# Stepwise editing of a nanobody against a PD-(D/E)XK nuclease domain-containing protein

The target was a PD-(D/E)XK nuclease domain-containing protein from Erysipelotrichales.

Target sequence: QRVKRNTFINELINGNTIDAIDYLSDVLENSISYYDNYESFYHGFMIGFLKADGYEVKSNRESGKGRFDIALIPDKLTGAVIILECKHSQSIQQLVRDSNMAANQIEDKKYIRDFEECGYQKILGYGISFFKKQCYITKV

Starting nanobody, numbered sequentially along the chain: QVQLQESGGGLVQPGGSLRLSCAASGSISSFEEGGWYRQPPGKQREWVATIISGGRAFYADSVKGRFAISRDNAKNTVYLQMNDLKPEDTAVYYCNAYRNNRDSWGQGTQVTVSS

Structure prediction before any mutation:
């Protein structure tokens, strides 16, 4: 998972959502846990998966709403902040639509302005949806 | 708004094959999702298959192993290859595409599986 985590973060930095989807989906497919119906699984999984040198991971979860957000905050102001708005889909048919909705919610929340006021120059937003062992990722 | 037109439906014997086509009026390379749904006689429309950006495909349990969804960006077409057809596959088949927070739907093509 260390190699896939580093590759995943780099694909997000570069905006390569197709490759990011493939890496995260492969990691989810190889998991052994009971994960297909529980938002708390995806939240804990994502925090553990994204733990990386050079980044602080902060997250918030809205209990009972099937969504959470994660911020990857670089050690240096010259690095890119990555904001992930995450959503648990109810079906495979909702996966793409929920990812798009999550990405739009980042834009509406003014979340980016707070990091800009802290001095970060590059802030990237992604909506991520999960269903069972699958995900979809939409760039803001 | 992209217009979608299905073709390839018809009458086929059990165990036979059909290939449905869904031609789009514009480029499909930017579509996030293409899909097939069906409405059996007297029943609600049900999901059959989905193909997302990057080519990953998903199927309803009732068609796994028998149906294959694919896309050809050069021809602006999404396909549904249906093998080992059964009478319960009889339905009007609709294609769907999703882009820019909008769904587009075709008008449907009839598939009838009967002896």
């Amino acid at each position: 998972q260390r190699v896939k985590r580093n590759t995943f973060i780099n694909e997000l930095i570069n905006g390569n959502t197709i490759d990011a989807i493939d890496y995260l989906s492969d990691v989810l497919e190889n998991s052994i846990s009971y994960y297909d119906n529980y938002e708390s699984f995806y939240h804990g999984f994502m925090i553990g998966f994204l733990k990386a040198d050079g980044y602080e991971v902060k997250s918030n979860r809205e209990s009972g709403k099937g969504r959470f957000d994660i911020a990857l905050i670089p050690d240096k102001l010259t690095g890119a902040v990555i904001i992930l708005e995450c959503k648990h889909s109810q079906s495979i048919q909702q996966l793409v639509r929920d990812s798009n909705m999550a990405a739009n919610q980042i834009e509406d929340k003014k979340y980016i302005r707070d990091f800009e006021e802290c001095g970060y120059q590059k802030i990237l937003g992604y909506g991520i949806s999960f269903f069972k062992k699958q995900c979809y990722i939409t760039k803001v | 708004q992209v217009q979608l037109q299905e073709s390839g439906g018809g009458l086929v014997q059990p165990g036979g094959s059909l290939r449905l086509s869904c031609a789009a009026s514009g480029s499909i390379s930017s579509f996030e999702e293409g899909g097939w749904y069906r409405q059996p006689p007297g029943k609600q429309r049900e999901w059959v298959a989905t193909i997302i950006s990057g080519g990953r495909a998903f199927y309803a349990d009732s068609v796994k192993g028998r149906f294959a969804i694919s896309r050809d960006n050069a021809k602006n077409t999404v396909y549904l290859q249906m093998n080992d057809l059964k009478p319960e596959d009889t339905a009007v088949y609709y294609c769907n595409a999703y882009r820019n927070n909008r769904d587009s739907w075709g008008q449907g093509t009839q598939v009838t599986v009967s002896s």

All structures and binding outcomes were computed, and none were measured.

## Step 1. S53Y and Y98Q

S53Y and Y98Q replaced the binder's CDR2 serine, which lay against target Y136, and its CDR3 tyrosine, which covered target V96 and R97. Judged against the starting design, the first incumbent, the pair conferred greatly diminished predicted binding and was dropped. No reliable pose emerged, so crowding at position 53 could not be distinguished from lost packing at 98.

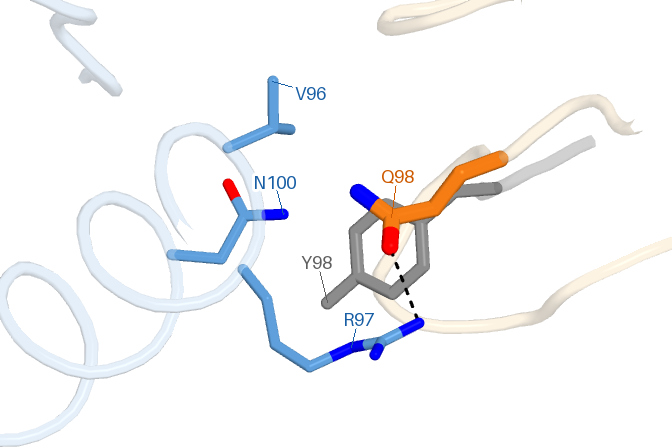
Y98Q near target V96, R97 and N100, with the old side chain in gray, the new one in orange and target residues in blue. The close-ups each come from a single predicted structure, whose polar contacts are dashed; the discussion ignores those that don't recur across predictions.

## Step 2. R56F

R56F replaced a CDR2 arginine that formed a salt bridge with target D22. Given this edit, the binder was expected to bind far worse, and the incumbent stood. The variant could not be placed with confidence. Phenylalanine cannot pair with a carboxylate, suggesting that the positive charge had helped anchor the loop.

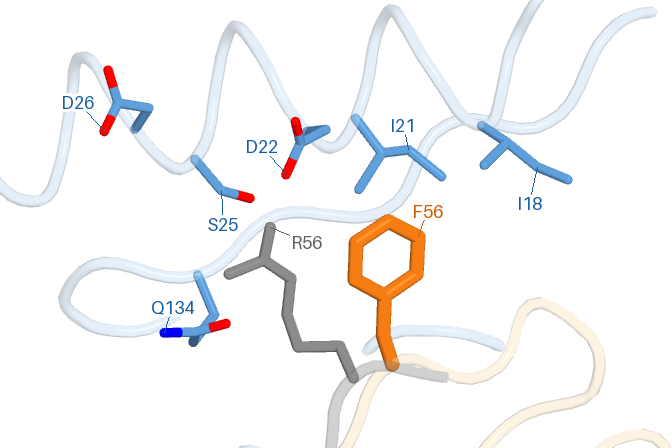
R56F near target I18, I21, D22, S25, D26 and Q134.

## Step 3. S53G and G54N

S53G and G54N altered CDR2, where S53 contacted target Y136 and G54 grazed target I18. Placed in the incumbent, they shifted predicted binding unfavorably and were discarded. Binder N54 rested on target I18 and hydrogen-bonded to D22, while binder G53 only brushed I18. Losing the Y136 contact or loosening the loop may have outweighed these gains, although neither edit was tested alone.

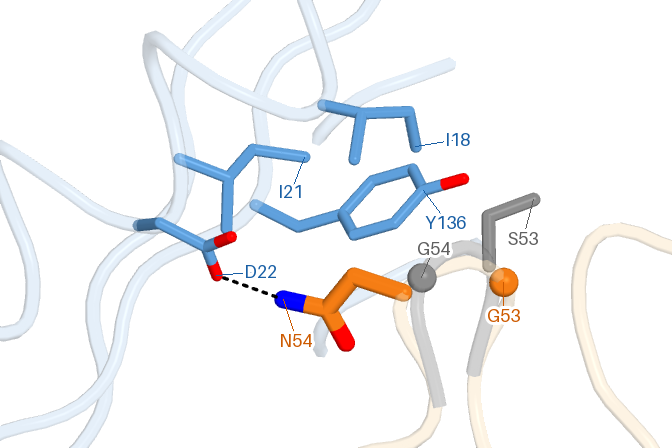
S53G and G54N near target I18, I21, D22 and Y136.

## Step 4. E33L

E33L replaced the CDR1 glutamate that paired with target R97. Relative to the incumbent, it conferred diminished modelled binding and was not kept. Binder L33 met target V96, and binder R56 gained a hydrogen bond to target S25. Neither contact appeared to compensate for the lost salt bridge.

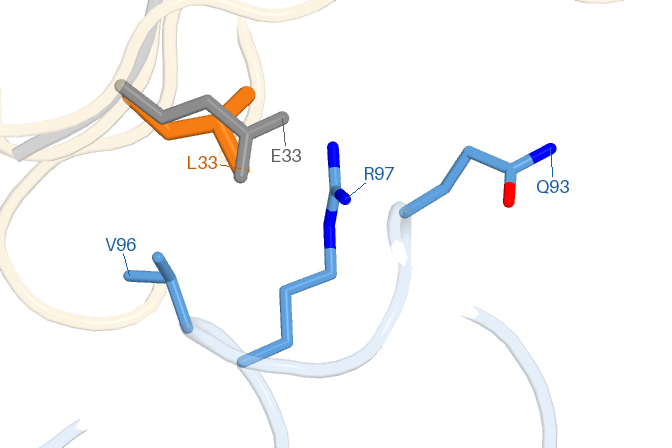
E33L near target Q93, V96 and R97.

## Step 5. E33V and F58L

E33V replaced the same partner of target R97, while F58L replaced a CDR2 ring lying against target I92 and Q134. With both edits, the binder was predicted to bind far worse, and both were dropped. No dependable pose was obtained. Loss of the charge pair and reduced packing could each have contributed.

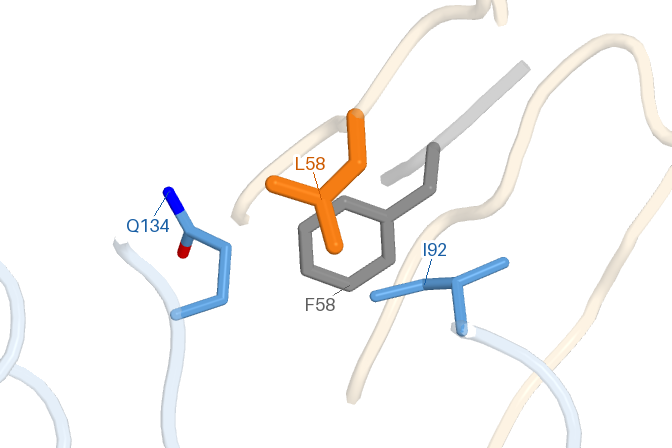
F58L near target I92 and Q134.

## Step 6. R56E and Y98D

R56E reversed the CDR2 charge that paired with target D22, and Y98D replaced the CDR3 ring over target V96 and R97. In the incumbent, they shifted computed binding very unfavorably and were rejected. The pose became uncertain. Repulsion between binder E56 and target D22 and D26 was plausible, while the share due to Y98D was unresolved.

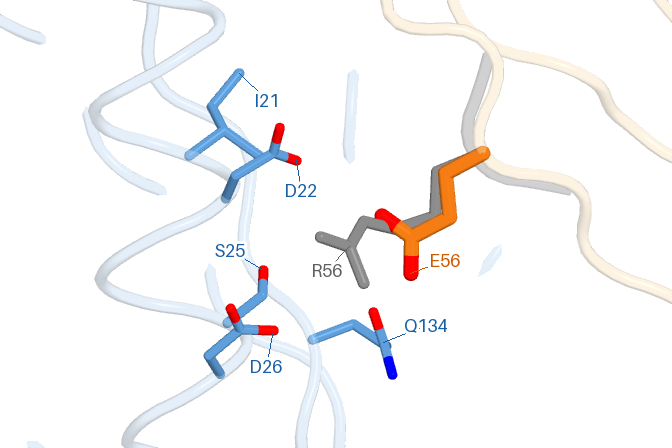
R56E, with the variant laid onto the earlier design's pose, near target I21, D22, S25, D26 and Q134.

## Step 7. S53T and Y98D

S53T added a methyl group to the CDR2 residue touching target Y136, and Y98D again replaced the ring over target V96 and R97. Compared with the incumbent, the pair conferred much weaker predicted binding and was set aside. Without a trustworthy pose, contacts offered no explanation, and neither edit could be singled out.

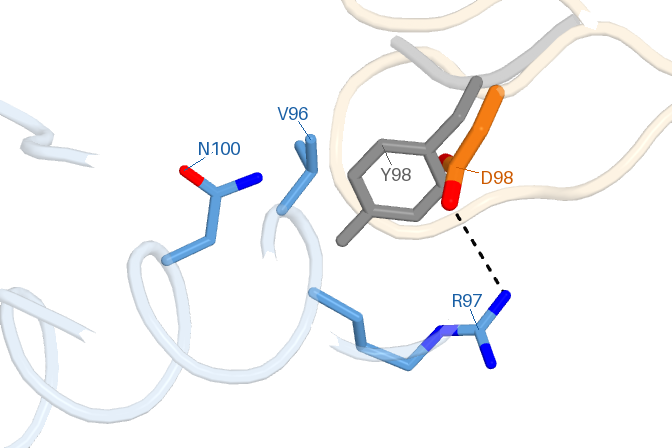
Y98D near target V96, R97 and N100.

## Step 8. E32Q and S53N

E32Q neutralized a CDR1 residue that touched target V96 and hydrogen-bonded to N100, and S53N lengthened the CDR2 residue beside target Y136. Given both, the binder was expected to bind better, and it became the incumbent.

Binder Q32 retained the glutamate's contacts, reached target Y136 and hydrogen-bonded to T138. Binder N53 lay against target I18 and Y136 and hydrogen-bonded to the latter, while binder I52 lost contact with target V96. Amides can both donate and accept hydrogen bonds, which may have suited these hydroxyl-bearing target residues, but the gain belonged to the pair.

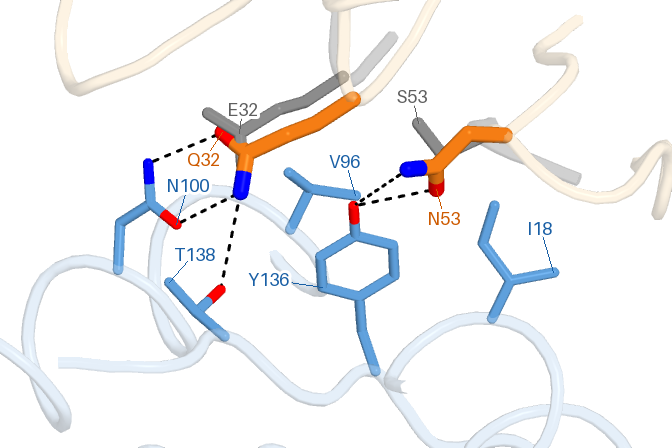
E32Q and S53N near target I18, V96, N100, Y136 and T138.

## Step 9. G54T

G54T added a side chain where the CDR2 glycine had only skimmed target I18. Placed in the incumbent, it shifted predicted binding favorably and was carried forward with E32Q and S53N. Binder T54 nestled against target I18, I21 and D22, and binder N96 gained a hydrogen bond to target R97. The small branched side chain probably filled space along a partly hydrophobic helix face.

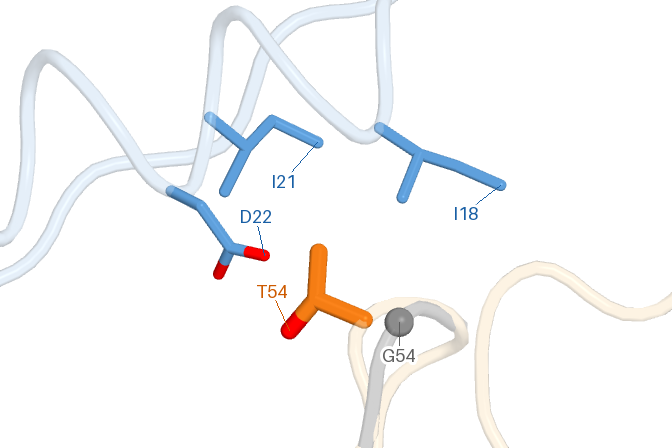
G54T near target I18, I21 and D22.

## Step 10. E33Y

E33Y replaced the CDR1 glutamate bridged to target R97. Judged against the new incumbent, it conferred diminished predicted binding and was dropped. Binder Y33 contacted target V96 and hydrogen-bonded to R97, while binder N96 lost its bond to that arginine. As with leucine, neutral contacts seemed a poor substitute for a charge pair.

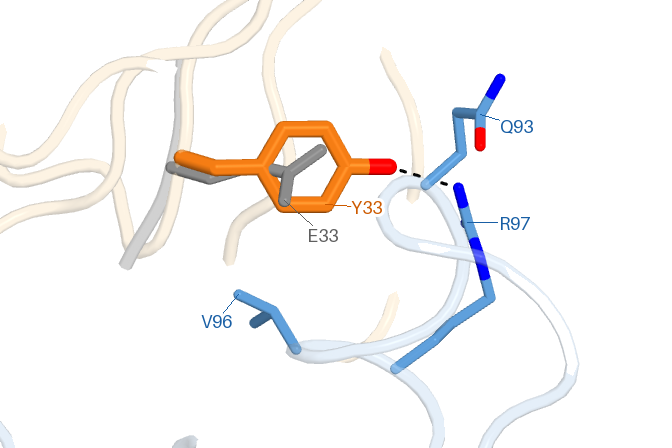
E33Y near target Q93, V96 and R97.

## Step 11. N96V

N96V replaced the binder's CDR3 asparagine, which hydrogen-bonded to target R97. With this edit, the binder was expected to bind about as before, and the incumbent was retained. The new valine made no persistent target contact, but binder Y98 reached target N100 and binder N101 hydrogen-bonded to target N104. The original bond was apparently minor or replaceable.

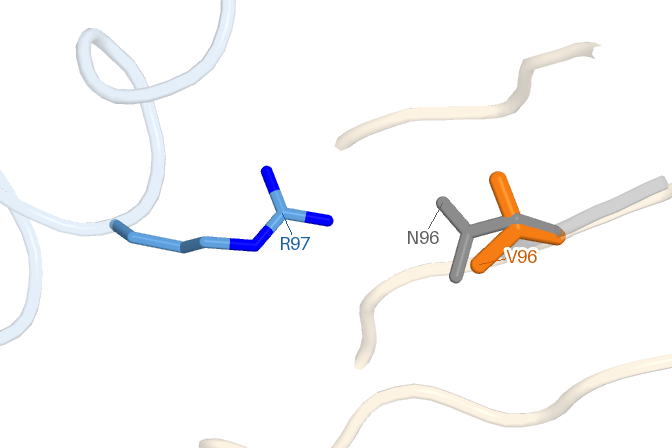
Binder edit N96V near target R97.

## Step 12. T54V and Y98F

T54V and Y98F removed hydroxyls from the CDR2 residue touching target I18, I21 and D22 and the CDR3 residue touching target V96 and R97. In the incumbent, they left modelled binding roughly where it was and were not adopted. Both side chains kept their partners, suggesting that shape mattered more than either hydroxyl. Binder N101 gained a hydrogen bond to target N100, and binder Q32 lost its bond to target T138.

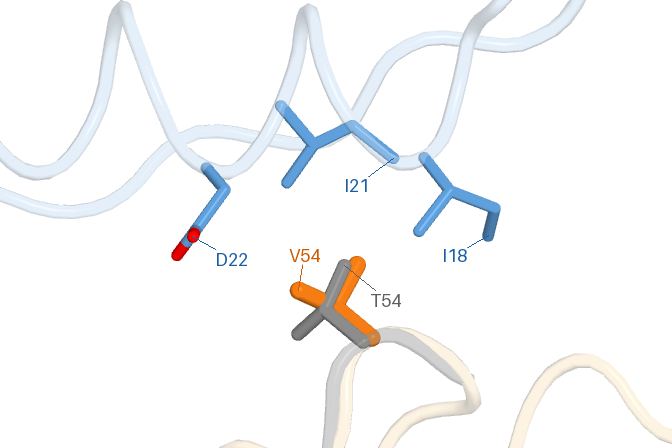
T54V near target I18, I21 and D22.

## Step 13. R99T

R99T replaced a CDR3 arginine in marginal contact with target N100. Relative to the incumbent, it conferred no appreciable change in predicted binding and was not kept. Binder T99 had no lasting target contact, and binder N101 gained a hydrogen bond to target N104. Position 99 appeared peripheral to the interface.

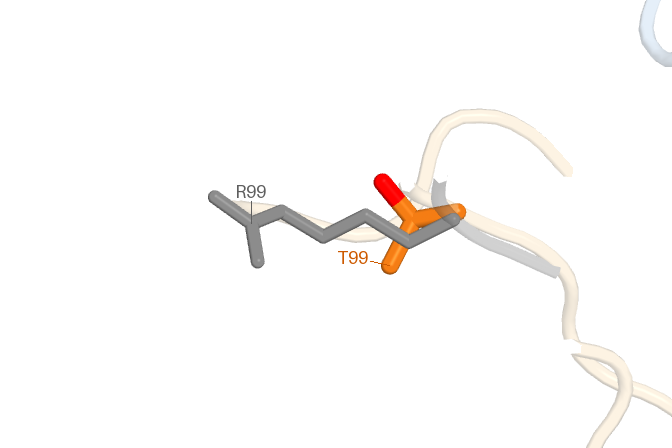
R99T, with no target residue close enough to be drawn.

## Step 14. Q32S

Q32S shortened the CDR1 residue that touched target V96 and Y136 and hydrogen-bonded to N100 and T138. Given this edit, the binder was predicted to bind much the same, and Q32 stayed.

Binder S32 only grazed target V96 and Y136, while target N100 gained packing from binder Y98 and a hydrogen bond from binder N101. The glutamine's contacts thus seemed replaceable. The gain in step 8 may have come from N53 or from removing the charge at position 32.

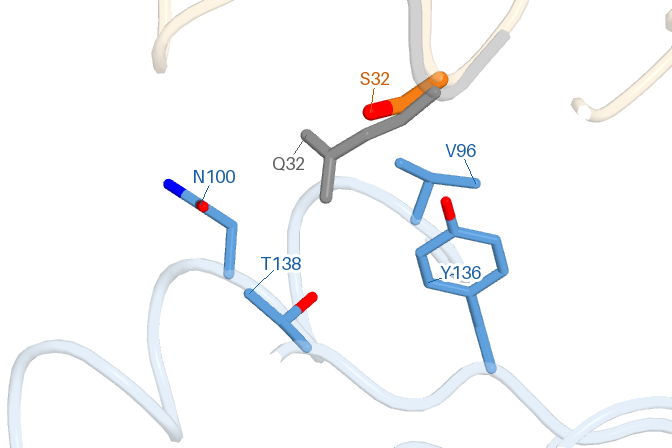
Q32S near target V96, N100, Y136 and T138.

## Step 15. Y98D

Y98D, now alone, replaced the CDR3 ring over target V96 and R97. Placed in the incumbent, it left predicted binding about where it was and was not adopted.

Binder D98 scarcely reached target V96 and N100, and target R97 lost its salt bridges to binder E33 and D103 and its hydrogen bond to binder N96. Binder N101 may have compensated by settling against R97 and hydrogen-bonding to its backbone and to target N100. The losses in steps 6 and 7 therefore probably depended on the accompanying edits or the earlier background.

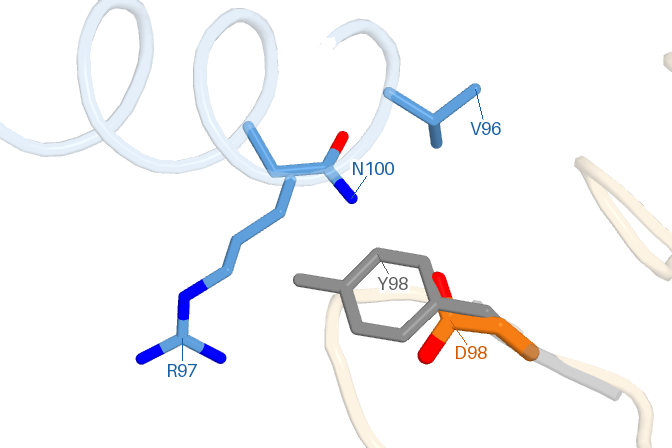
Y98D beside target V96, R97 and N100.

## Step 16. N101T

N101T replaced a CDR3 asparagine that lightly touched target N100 and N104. Judged against the incumbent, it conferred essentially no change in computed binding and was not kept. Binder T101 made the same faint contacts, and binder Q32 lost its hydrogen bond to target T138, which again appeared dispensable.

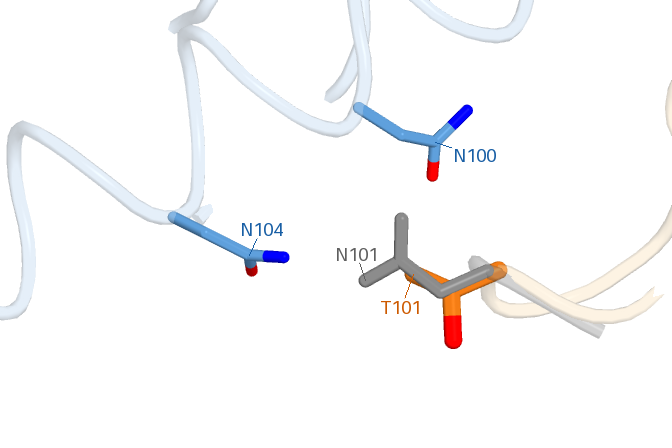
N101T near target N100 and N104.

## Final design and target preferences

The best design was the incumbent from step 9, carrying E32Q, S53N and G54T. It was predicted to bind far better than the start, with a confidently modelled interface.

Final sequence: QVQLQESGGGLVQPGGSLRLSCAASGSISSFQEGGWYRQPPGKQREWVATIINTGRAFYADSVKGRFAISRDNAKNTVYLQMNDLKPEDTAVYYCNAYRNNRDSWGQGTQVTVSS

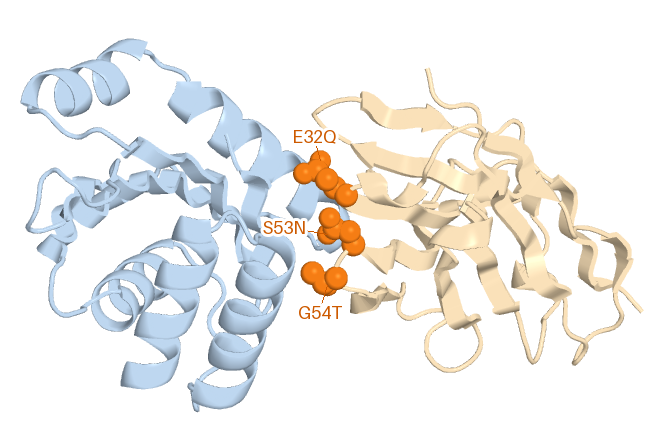
The final complex, with the target in pale blue, the binder in pale orange and side chains that differ from the start as orange spheres.

The predictions favored complementary charges at two sites. In the final model, binder R56 formed salt bridges with target D22, D26 and E29 and a hydrogen bond to the D22 backbone, while binder E33 and D103 paired with target R97.

Between these sites, the predictions favored a small branched residue at binder position 54, threonine or apparently valine, against target I18, I21 and D22. They also favored N53, hydrogen-bonded to target Y136, together with a neutral polar residue at binder position 32. Further packing came from framework W47 on target I92 and Q93, binder I52 on target Y136, and binder F58 on target I92 and Q134, although none was edited alone. CDR3 positions 96, 98, 99 and 101 tolerated the edits tried in the final background, without gain.

The predictions argued against a hydrophobic or acidic replacement for binder R56 and an uncharged replacement for binder E33. Glycine, threonine or tyrosine at position 53 and leucine at 58 also warranted caution, though these, like the acid at 56, were seen only in paired edits.